The starting design is a 72-residue minibinder set against a DUF3168 domain-containing protein from Gordonia. Its first helix lies across a target strand and the neighboring proline-rich loops, its third helix meets further loop residues, and its fourth just reaches the interface.

Target sequence: MTAVNPYDVIMAMAQRAHDLGLVCYRPTPDIPAVPDLPLVVFGQLPDPPVRAVSVNLYNVAPEKDDSLQTANPLIYAQWRFREPGDDGGLAVNARTHAFFEAMHSETPGPWPGGVSPLWCLRTVVGETQLDNGAWSKPDSYEIRYNPGE

Starting binder: SPIEYQQRMVAFIEALFAAIANGEDAFAVKEAFGMTEEEFEEQLVMLIHNSDPEQAEQVKAVYEELRRRYGQ

Computed backbone of the complex, before any changes:
Amino acid sequence: MTAVNPYDVIMAMAQRAHDLGLVCYRPTPDIPAVPDLPLVVFGQLPDPPVRAVSVNLYNVAPEKDDSLQTANPLIYAQWRFREPGDDGGLAVNARTHAFFEAMHSETPGPWPGGVSPLWCLRTVVGETQLDNGAWSKPDSYEIRYNPGE
Amino acid sequence: SPIEYQQRMVAFIEALFAAIANGEDAFAVKEAFGMTEEEFEEQLVMLIHNSDPEQAEQVKAVYEELRRRYGQ
């Protein structure tokens, strides 16, 4: 069994958020769509501005040596929520706050797929932005996890 | 892969709305993406609920045509 990689972590985070009723994550075509929840996508949000959330993995922390800090990787994921409609950003702010309340934790517990986060913290509260007729908010989460092997 | 499937869903959504905007056949998009009737219907329902009102009405028109073609 190979160690958990960063893409395993963000897929597990998406599955966890789906299980909590926060997003619609469909990793395979046999998972039914959940109306009125943002569709999780990796990379770019679709055009037109349908209700969705993009998850983008990025790594801004330098690699550490063989000290204790290198045993558990640290990654960053941007969760950009988007809500259609002209409500001044009310819906996207409510959605991102609900996601924060559920996912922000110094002790998040086990995630699906054998992923073991040590913490999952919102470290950047993004600006609520009107773009292409929809309101979006790109919050960033820092995840430290035990990769196993 | 889950990532590849989700990128394909984005491409479908964009192609569907482009076809609607250009007055093109939305069912050609269904065929181009190899979707079953059931998969296409499910995506249309999701988009009706997850789009702004104007876009939702456009998708609803496609949904109603699907029902006419396959609901008889």

All structures and binding outcomes here come from computational prediction, not measurement. Each round mutates the baseline, meaning the best design so far. Residues are the binder's unless marked as the target's.

## Round 1: H49N

H49, in helix 3, rests on target P35 and makes a backbone hydrogen bond to target R51. In the prediction, H49N appears to impair binding, so the baseline stands. Asparagine keeps both contacts, which leaves the loss without a clear explanation.

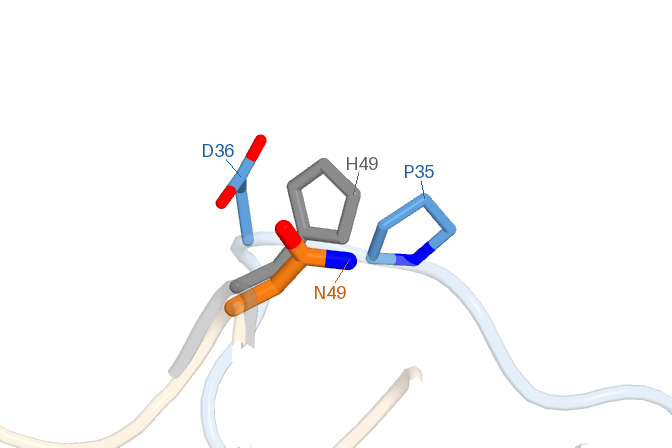
H49N near target P35 and D36, with the old side chain gray, the new one orange and target residues blue. The close-ups each come from a single predicted structure, whose polar contacts are dashed; the text goes by what most predictions agree on, which may be fewer bonds.

## Round 2: I3V and E14I

In helix 1, I3 touches target Y7 and F42, while E14 lies against target P46 and D47 and hydrogen-bonds to the latter's backbone. Looking at the pair, the predicted binding verdict is unfavorable, and both are dropped. V3 reaches only target F42, I14 merely grazes target D47, and N50 loses its bond to target L37. Either mutation could be responsible.

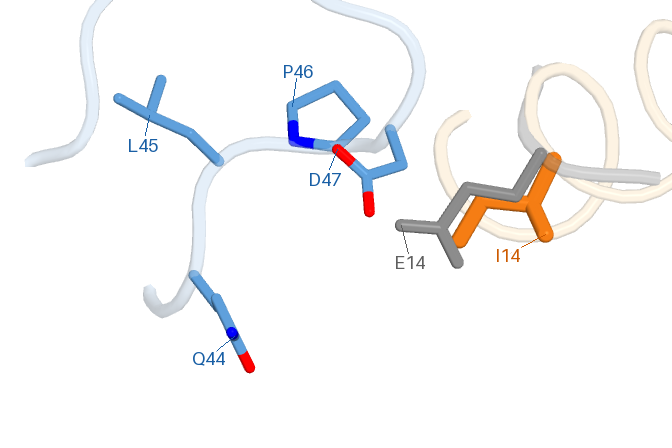
E14I beside target P46 and D47.

## Round 3: E42I

E42, in helix 3, forms a salt bridge with target R26, sits against target P32 and A33, and hydrogen-bonds to the backbone of that alanine. The E42I substitution reduces predicted affinity and is discarded. Isoleucine hardly reaches the target, and the bond from N50 to target L37 goes too. A nonpolar side chain probably cannot replace glutamate's polar contacts.

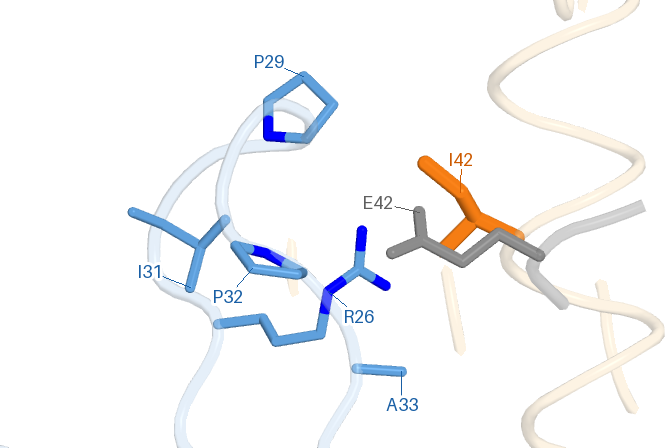
E42I near target R26, P32 and A33.

## Round 4: E14R and E42R

Both glutamates, which bond to the backbone of target D47 and A33 respectively, become arginine. The double mutation appears to impair predicted binding severely and is not kept. The complex cannot be modelled with confidence, so there are no contacts to interpret. Repulsion between R42 and target R26 is plausible, but neither mutation is isolated.

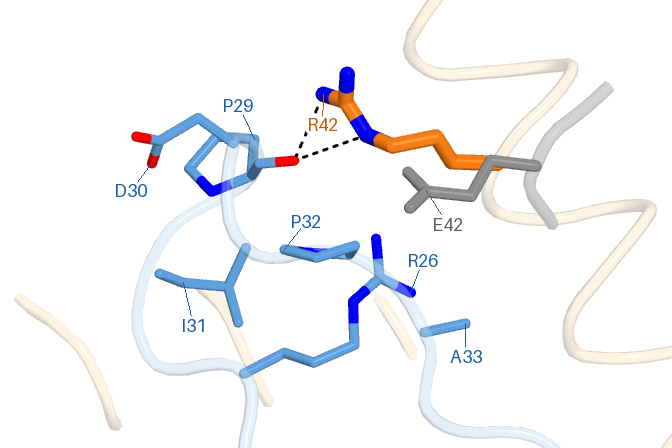
E42R near target R26, P32 and A33.

## Round 5: Y5F and D52P

Y5, in helix 1, lies on target R26, T28 and P29, while the loop residue D52 only brushes target P84 and G85. For this pair, the computed verdict is favorable, and both enter the baseline.

F5 keeps the same partners, and P52 now nestles against target P49 and P84. Elsewhere, M9 gains target R26 and H49 bonds to target D36, while F17 loses target V50. Proline may stiffen the loop and suit its nonpolar neighbors, though this round cannot divide the credit.

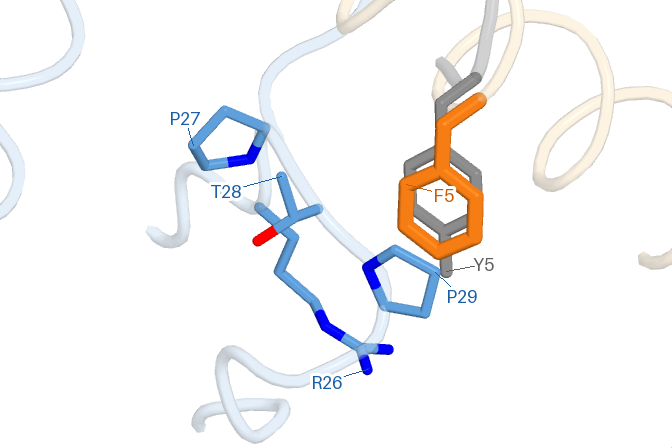
Y5F against target R26, T28 and P29.

## Round 6: Q55M

Q55, in helix 4, touches target P48. The Q55M substitution enhances predicted affinity and is carried forward. Methionine covers both target P48 and P49, and F17 regains target V50. A flexible hydrophobic chain likely suits these proline rings better than an amide.

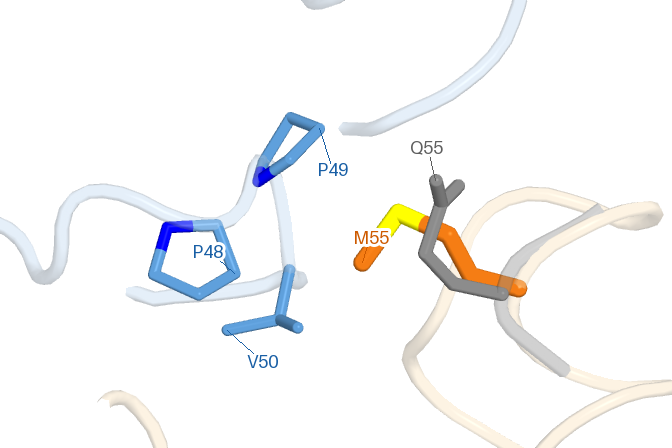
Q55M beside target P48, P49 and V50.

## Round 7: I13Y

I13, in helix 1, currently contacts target P48. I13Y appears to have no real effect on modelled binding, so isoleucine stays. Tyrosine meets target L39 instead, M46 gains target C24 and V34, and E14 loses target P46. The gains and losses may simply cancel.

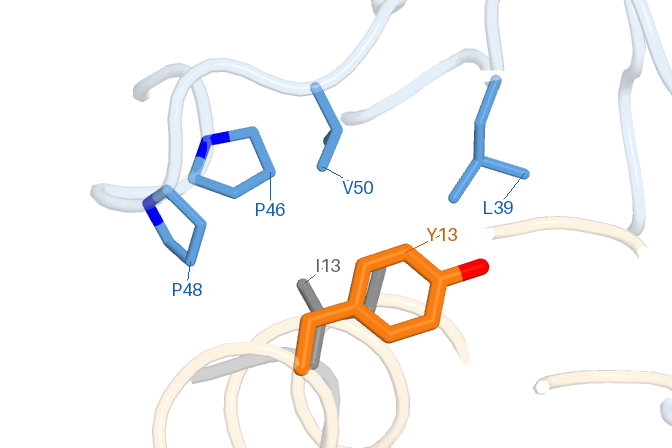
I13Y among target L39, P46, P48 and V50.

## Round 8: F5Y

This restores the hydroxyl to the ring lying on target R26, T28 and P29. Looking at F5Y, the predicted verdict is neutral, and F5 remains. The ring keeps its partners, although M9 loses target R26. The hydroxyl seems unimportant, which points to D52P as the likelier source of the gain in round 5.

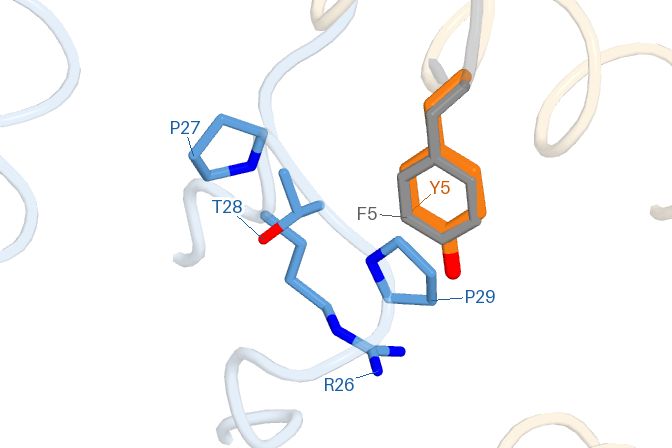
F5Y against target R26, T28 and P29.

## Round 9: N50T

N50, in helix 3, hydrogen-bonds to the backbone of target D36 and L37, and engages target R51 through both side chain and backbone. The N50T substitution sharply reduces predicted affinity and is rejected.

Threonine retains only the backbone-to-backbone bond with target R51. M9, F17 and E42 also lose contacts, despite new ones from Q43 and M46. The short, branched side chain probably cannot span the network that asparagine's amide makes.

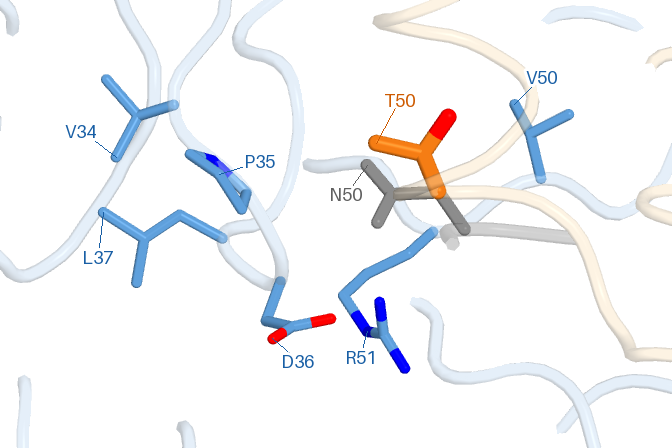
N50T near target D36, L37 and R51.

## Round 10: E42A

This trims away the glutamate that engages target R26, P32 and A33. E42A appears to impair binding in the model, so E42 stays. Alanine makes no lasting contact. Since both alanine and isoleucine fall short, glutamate's reach and polar tip seem to matter.

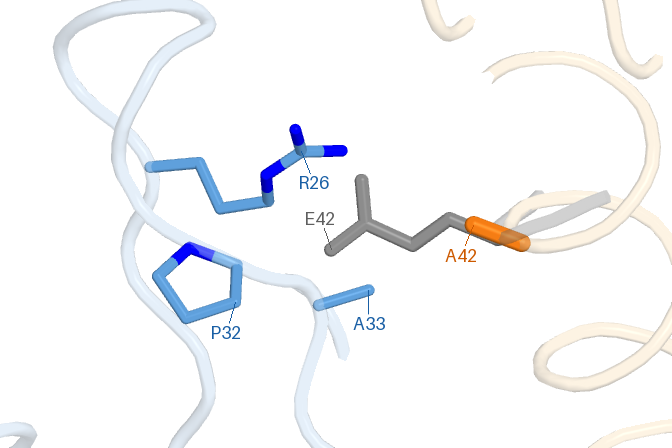
E42A near target R26, P32 and A33.

## Round 11: Q6N

In the current baseline, Q6 of helix 1 only leans on target F42. For Q6N, the predicted binding verdict is favorable, and it joins the baseline.

Asparagine hydrogen-bonds to the backbone of target V40 and F42 and fits against target V41 and F42. Being one carbon shorter apparently puts its amide in register with the strand. The gain comes even though E42 loses its salt bridge to target R26, suggesting that the bridge is dispensable.

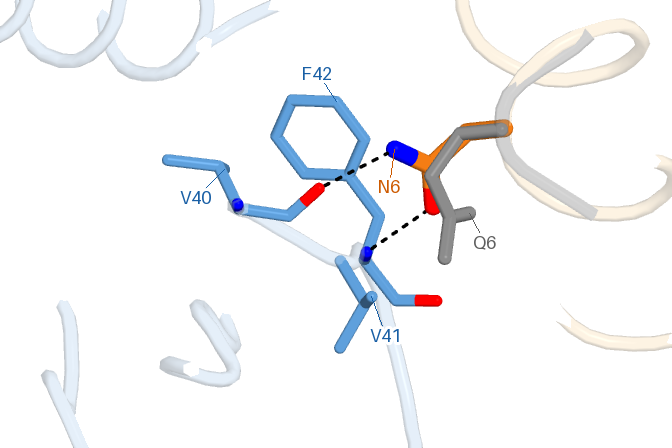
Q6N along target V40, V41 and F42.

## Round 12: H49M and N50K

H49 now contacts target P35 and bonds to target D36 and R51, while N50 links target D36, L37 and R51. Together, the substitutions reduce predicted affinity, and neither is kept.

M49 loses target D36. K50 finds the backbone of target V34, P35 and L37 but gives up the side-chain bond to target R51, and E42 slips off target P32 and A33. The new bonds apparently do not compensate, though the blame cannot be assigned to one mutation.

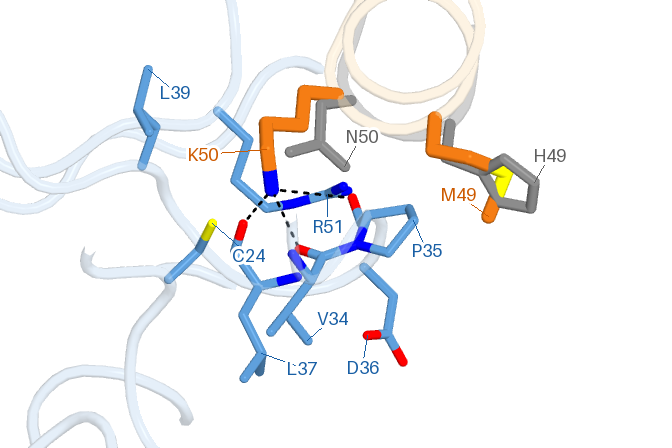
N50K and H49M near target V34, P35, D36, L37 and R51.

## Round 13: N6L

N6 bonds to the backbone of target V40 and F42. N6L appears to weaken predicted binding, so asparagine stays. Leucine touches target Y25 and F42 but cannot make those bonds, and H49 and N50 lose bonds too, although the E42 salt bridge returns. Similar size is evidently not enough, so the amide is probably what counts.

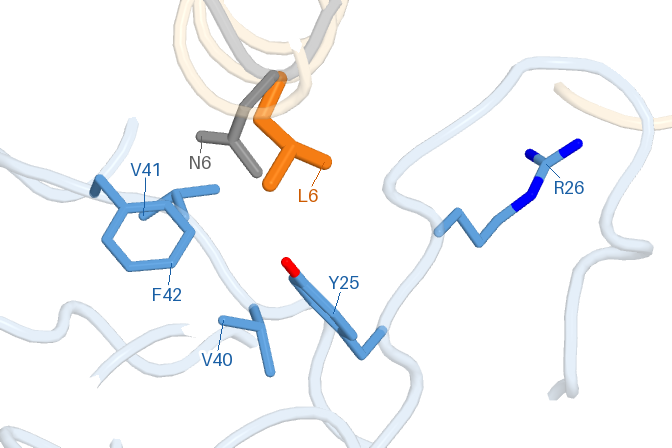
N6L near target Y25, V40 and F42.

## Round 14: E14K

E14 touches target P46 and bonds to the backbone of target D47, close to that residue's own negative charge. Looking at E14K, the computed verdict is strongly unfavorable, and it is dropped.

Lysine does form a salt bridge with target D47, but the backbone bond and proline contact vanish, and F17 loses target V50. An exposed charge pair may be worth less than the close fit it replaces.

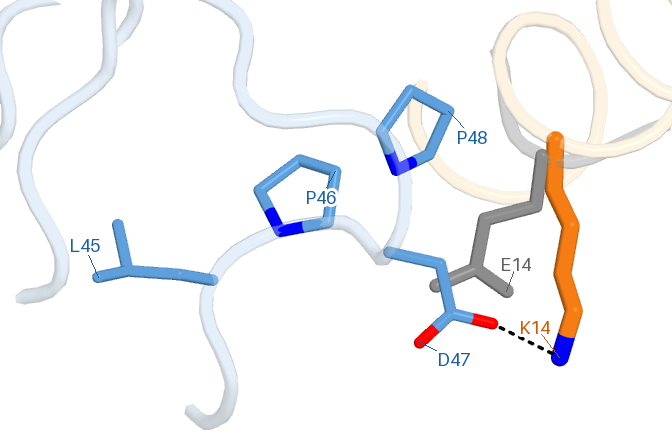
E14K beside target P46, D47 and P48.

## Round 15: E14N

The same glutamate, set against target P46 and D47, becomes a shorter, uncharged amide. The E14N substitution is neutral for predicted affinity, leaving the baseline unchanged. Asparagine keeps the backbone bond to target D47, while I13 picks up target P46 and P48. That bond may matter more than the charge.

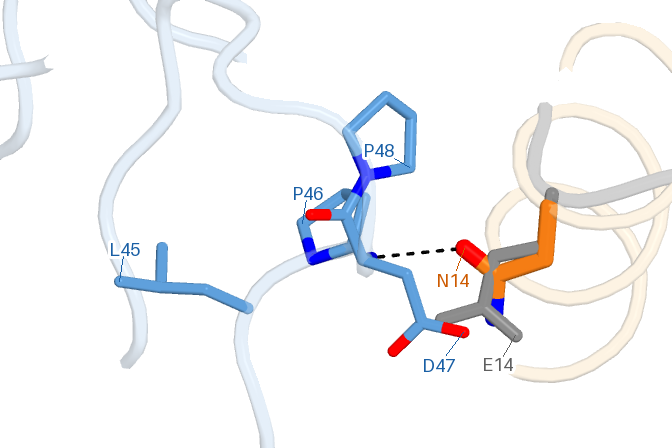
E14N beside target P46, D47 and P48.

## Round 16: F5I

F5 spreads over target R26, T28 and P29. F5I appears to impair modelled binding and is set aside. Isoleucine keeps the threonine and proline contacts but misses target R26. An aromatic face, whether phenylalanine or tyrosine, probably covers the arginine better.

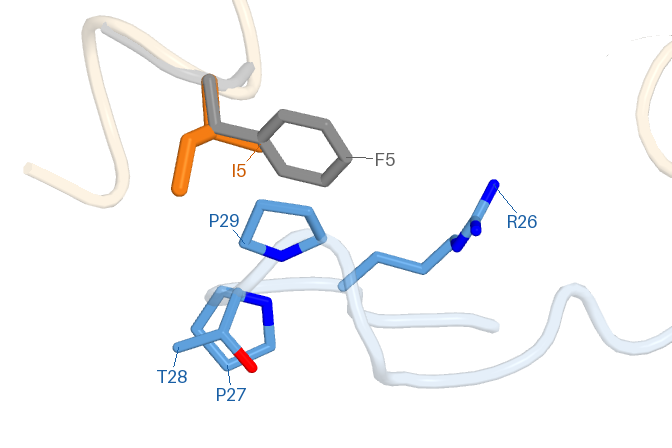
F5I near target R26, T28 and P29.

## Round 17: E14Q

Glutamine matches the length of E14, which contacts target P46 and the backbone of target D47. For E14Q, the predicted verdict is neutral, so glutamate stays. Both contacts survive, though I3 loses target F42. Again, removing the like charge brings no evident benefit, and every tolerated residue here keeps the backbone bond.

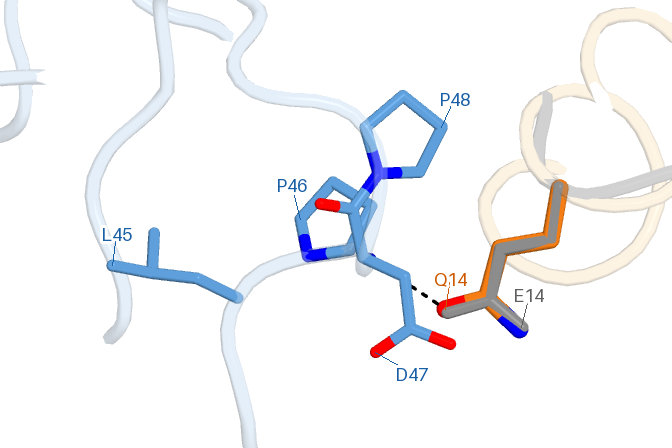
E14Q beside target P46 and D47.

## Round 18: N50F

An aromatic ring replaces the amide linking target D36, L37 and R51. The N50F substitution lowers predicted affinity and is not adopted. Phenylalanine finds target C24, A33 and L39 but forfeits the side-chain hydrogen bonds, while M9, F17 and E42 lose contacts. The penalty is milder than with threonine, perhaps because the new packing partly compensates.

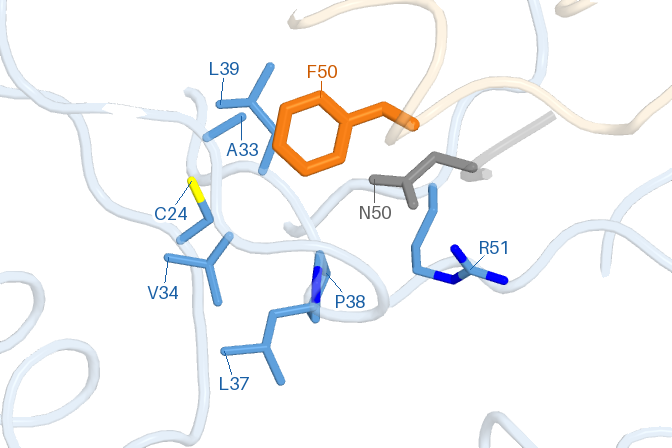
N50F among target C24, A33, L39 and R51.

## Round 19: M9L

M9, in helix 1, touches target R26 and L39. M9L appears to leave predicted binding about the same, so methionine remains. Leucine keeps only target R26, while M46 gains target C24 and the E42 salt bridge returns. This position seems to accept either hydrophobic residue.

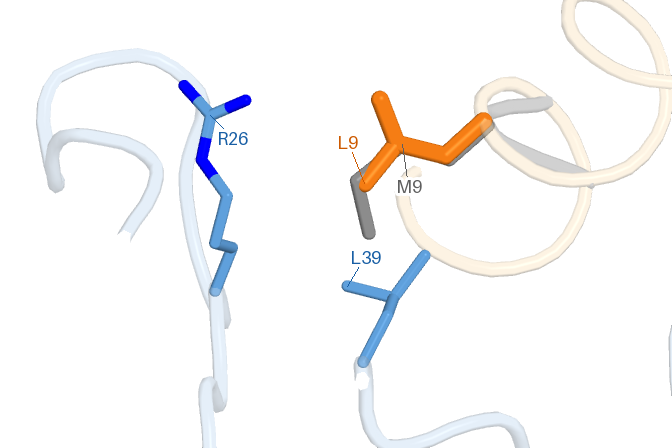
M9L near target R26 and L39.

## The resulting design

The best design is the baseline from round 11, carrying Y5F, Q6N, D52P and Q55M. Its predicted binding is far better than the start's, and its interface is modelled with confidence.

Final binder: SPIEFNQRMVAFIEALFAAIANGEDAFAVKEAFGMTEEEFEEQLVMLIHNSPPEMAEQVKAVYEELRRRYGQ

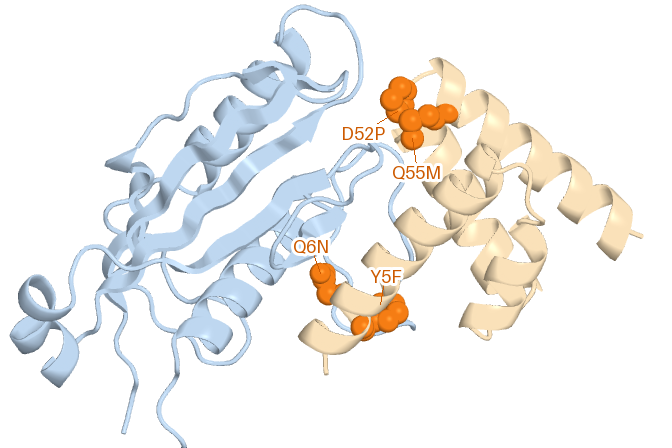
The whole final complex, with the target pale blue, the binder pale orange and side chains that differ from the start as orange spheres.

## What this target wants

The predictions favor polar side chains that reach the target's backbone: N6 for target V40 and F42, N50 for target D36 and L37, E42 for target A33, and glutamate, glutamine or asparagine at position 14 for target D47. They also prefer histidine to asparagine at 49.

Around these anchors, they favor nonpolar cover for the target's prolines: an aromatic at 5 over target R26 and P29, methionine at 55 on target P48 and P49, and probably proline at 52. Positions 9 and 13 tolerate the alternatives tried.

The predictions argue against shortening N50 to threonine, replacing the polar anchors with hydrophobic residues, or trading a backbone hydrogen bond for a salt bridge, as lysine does at 14.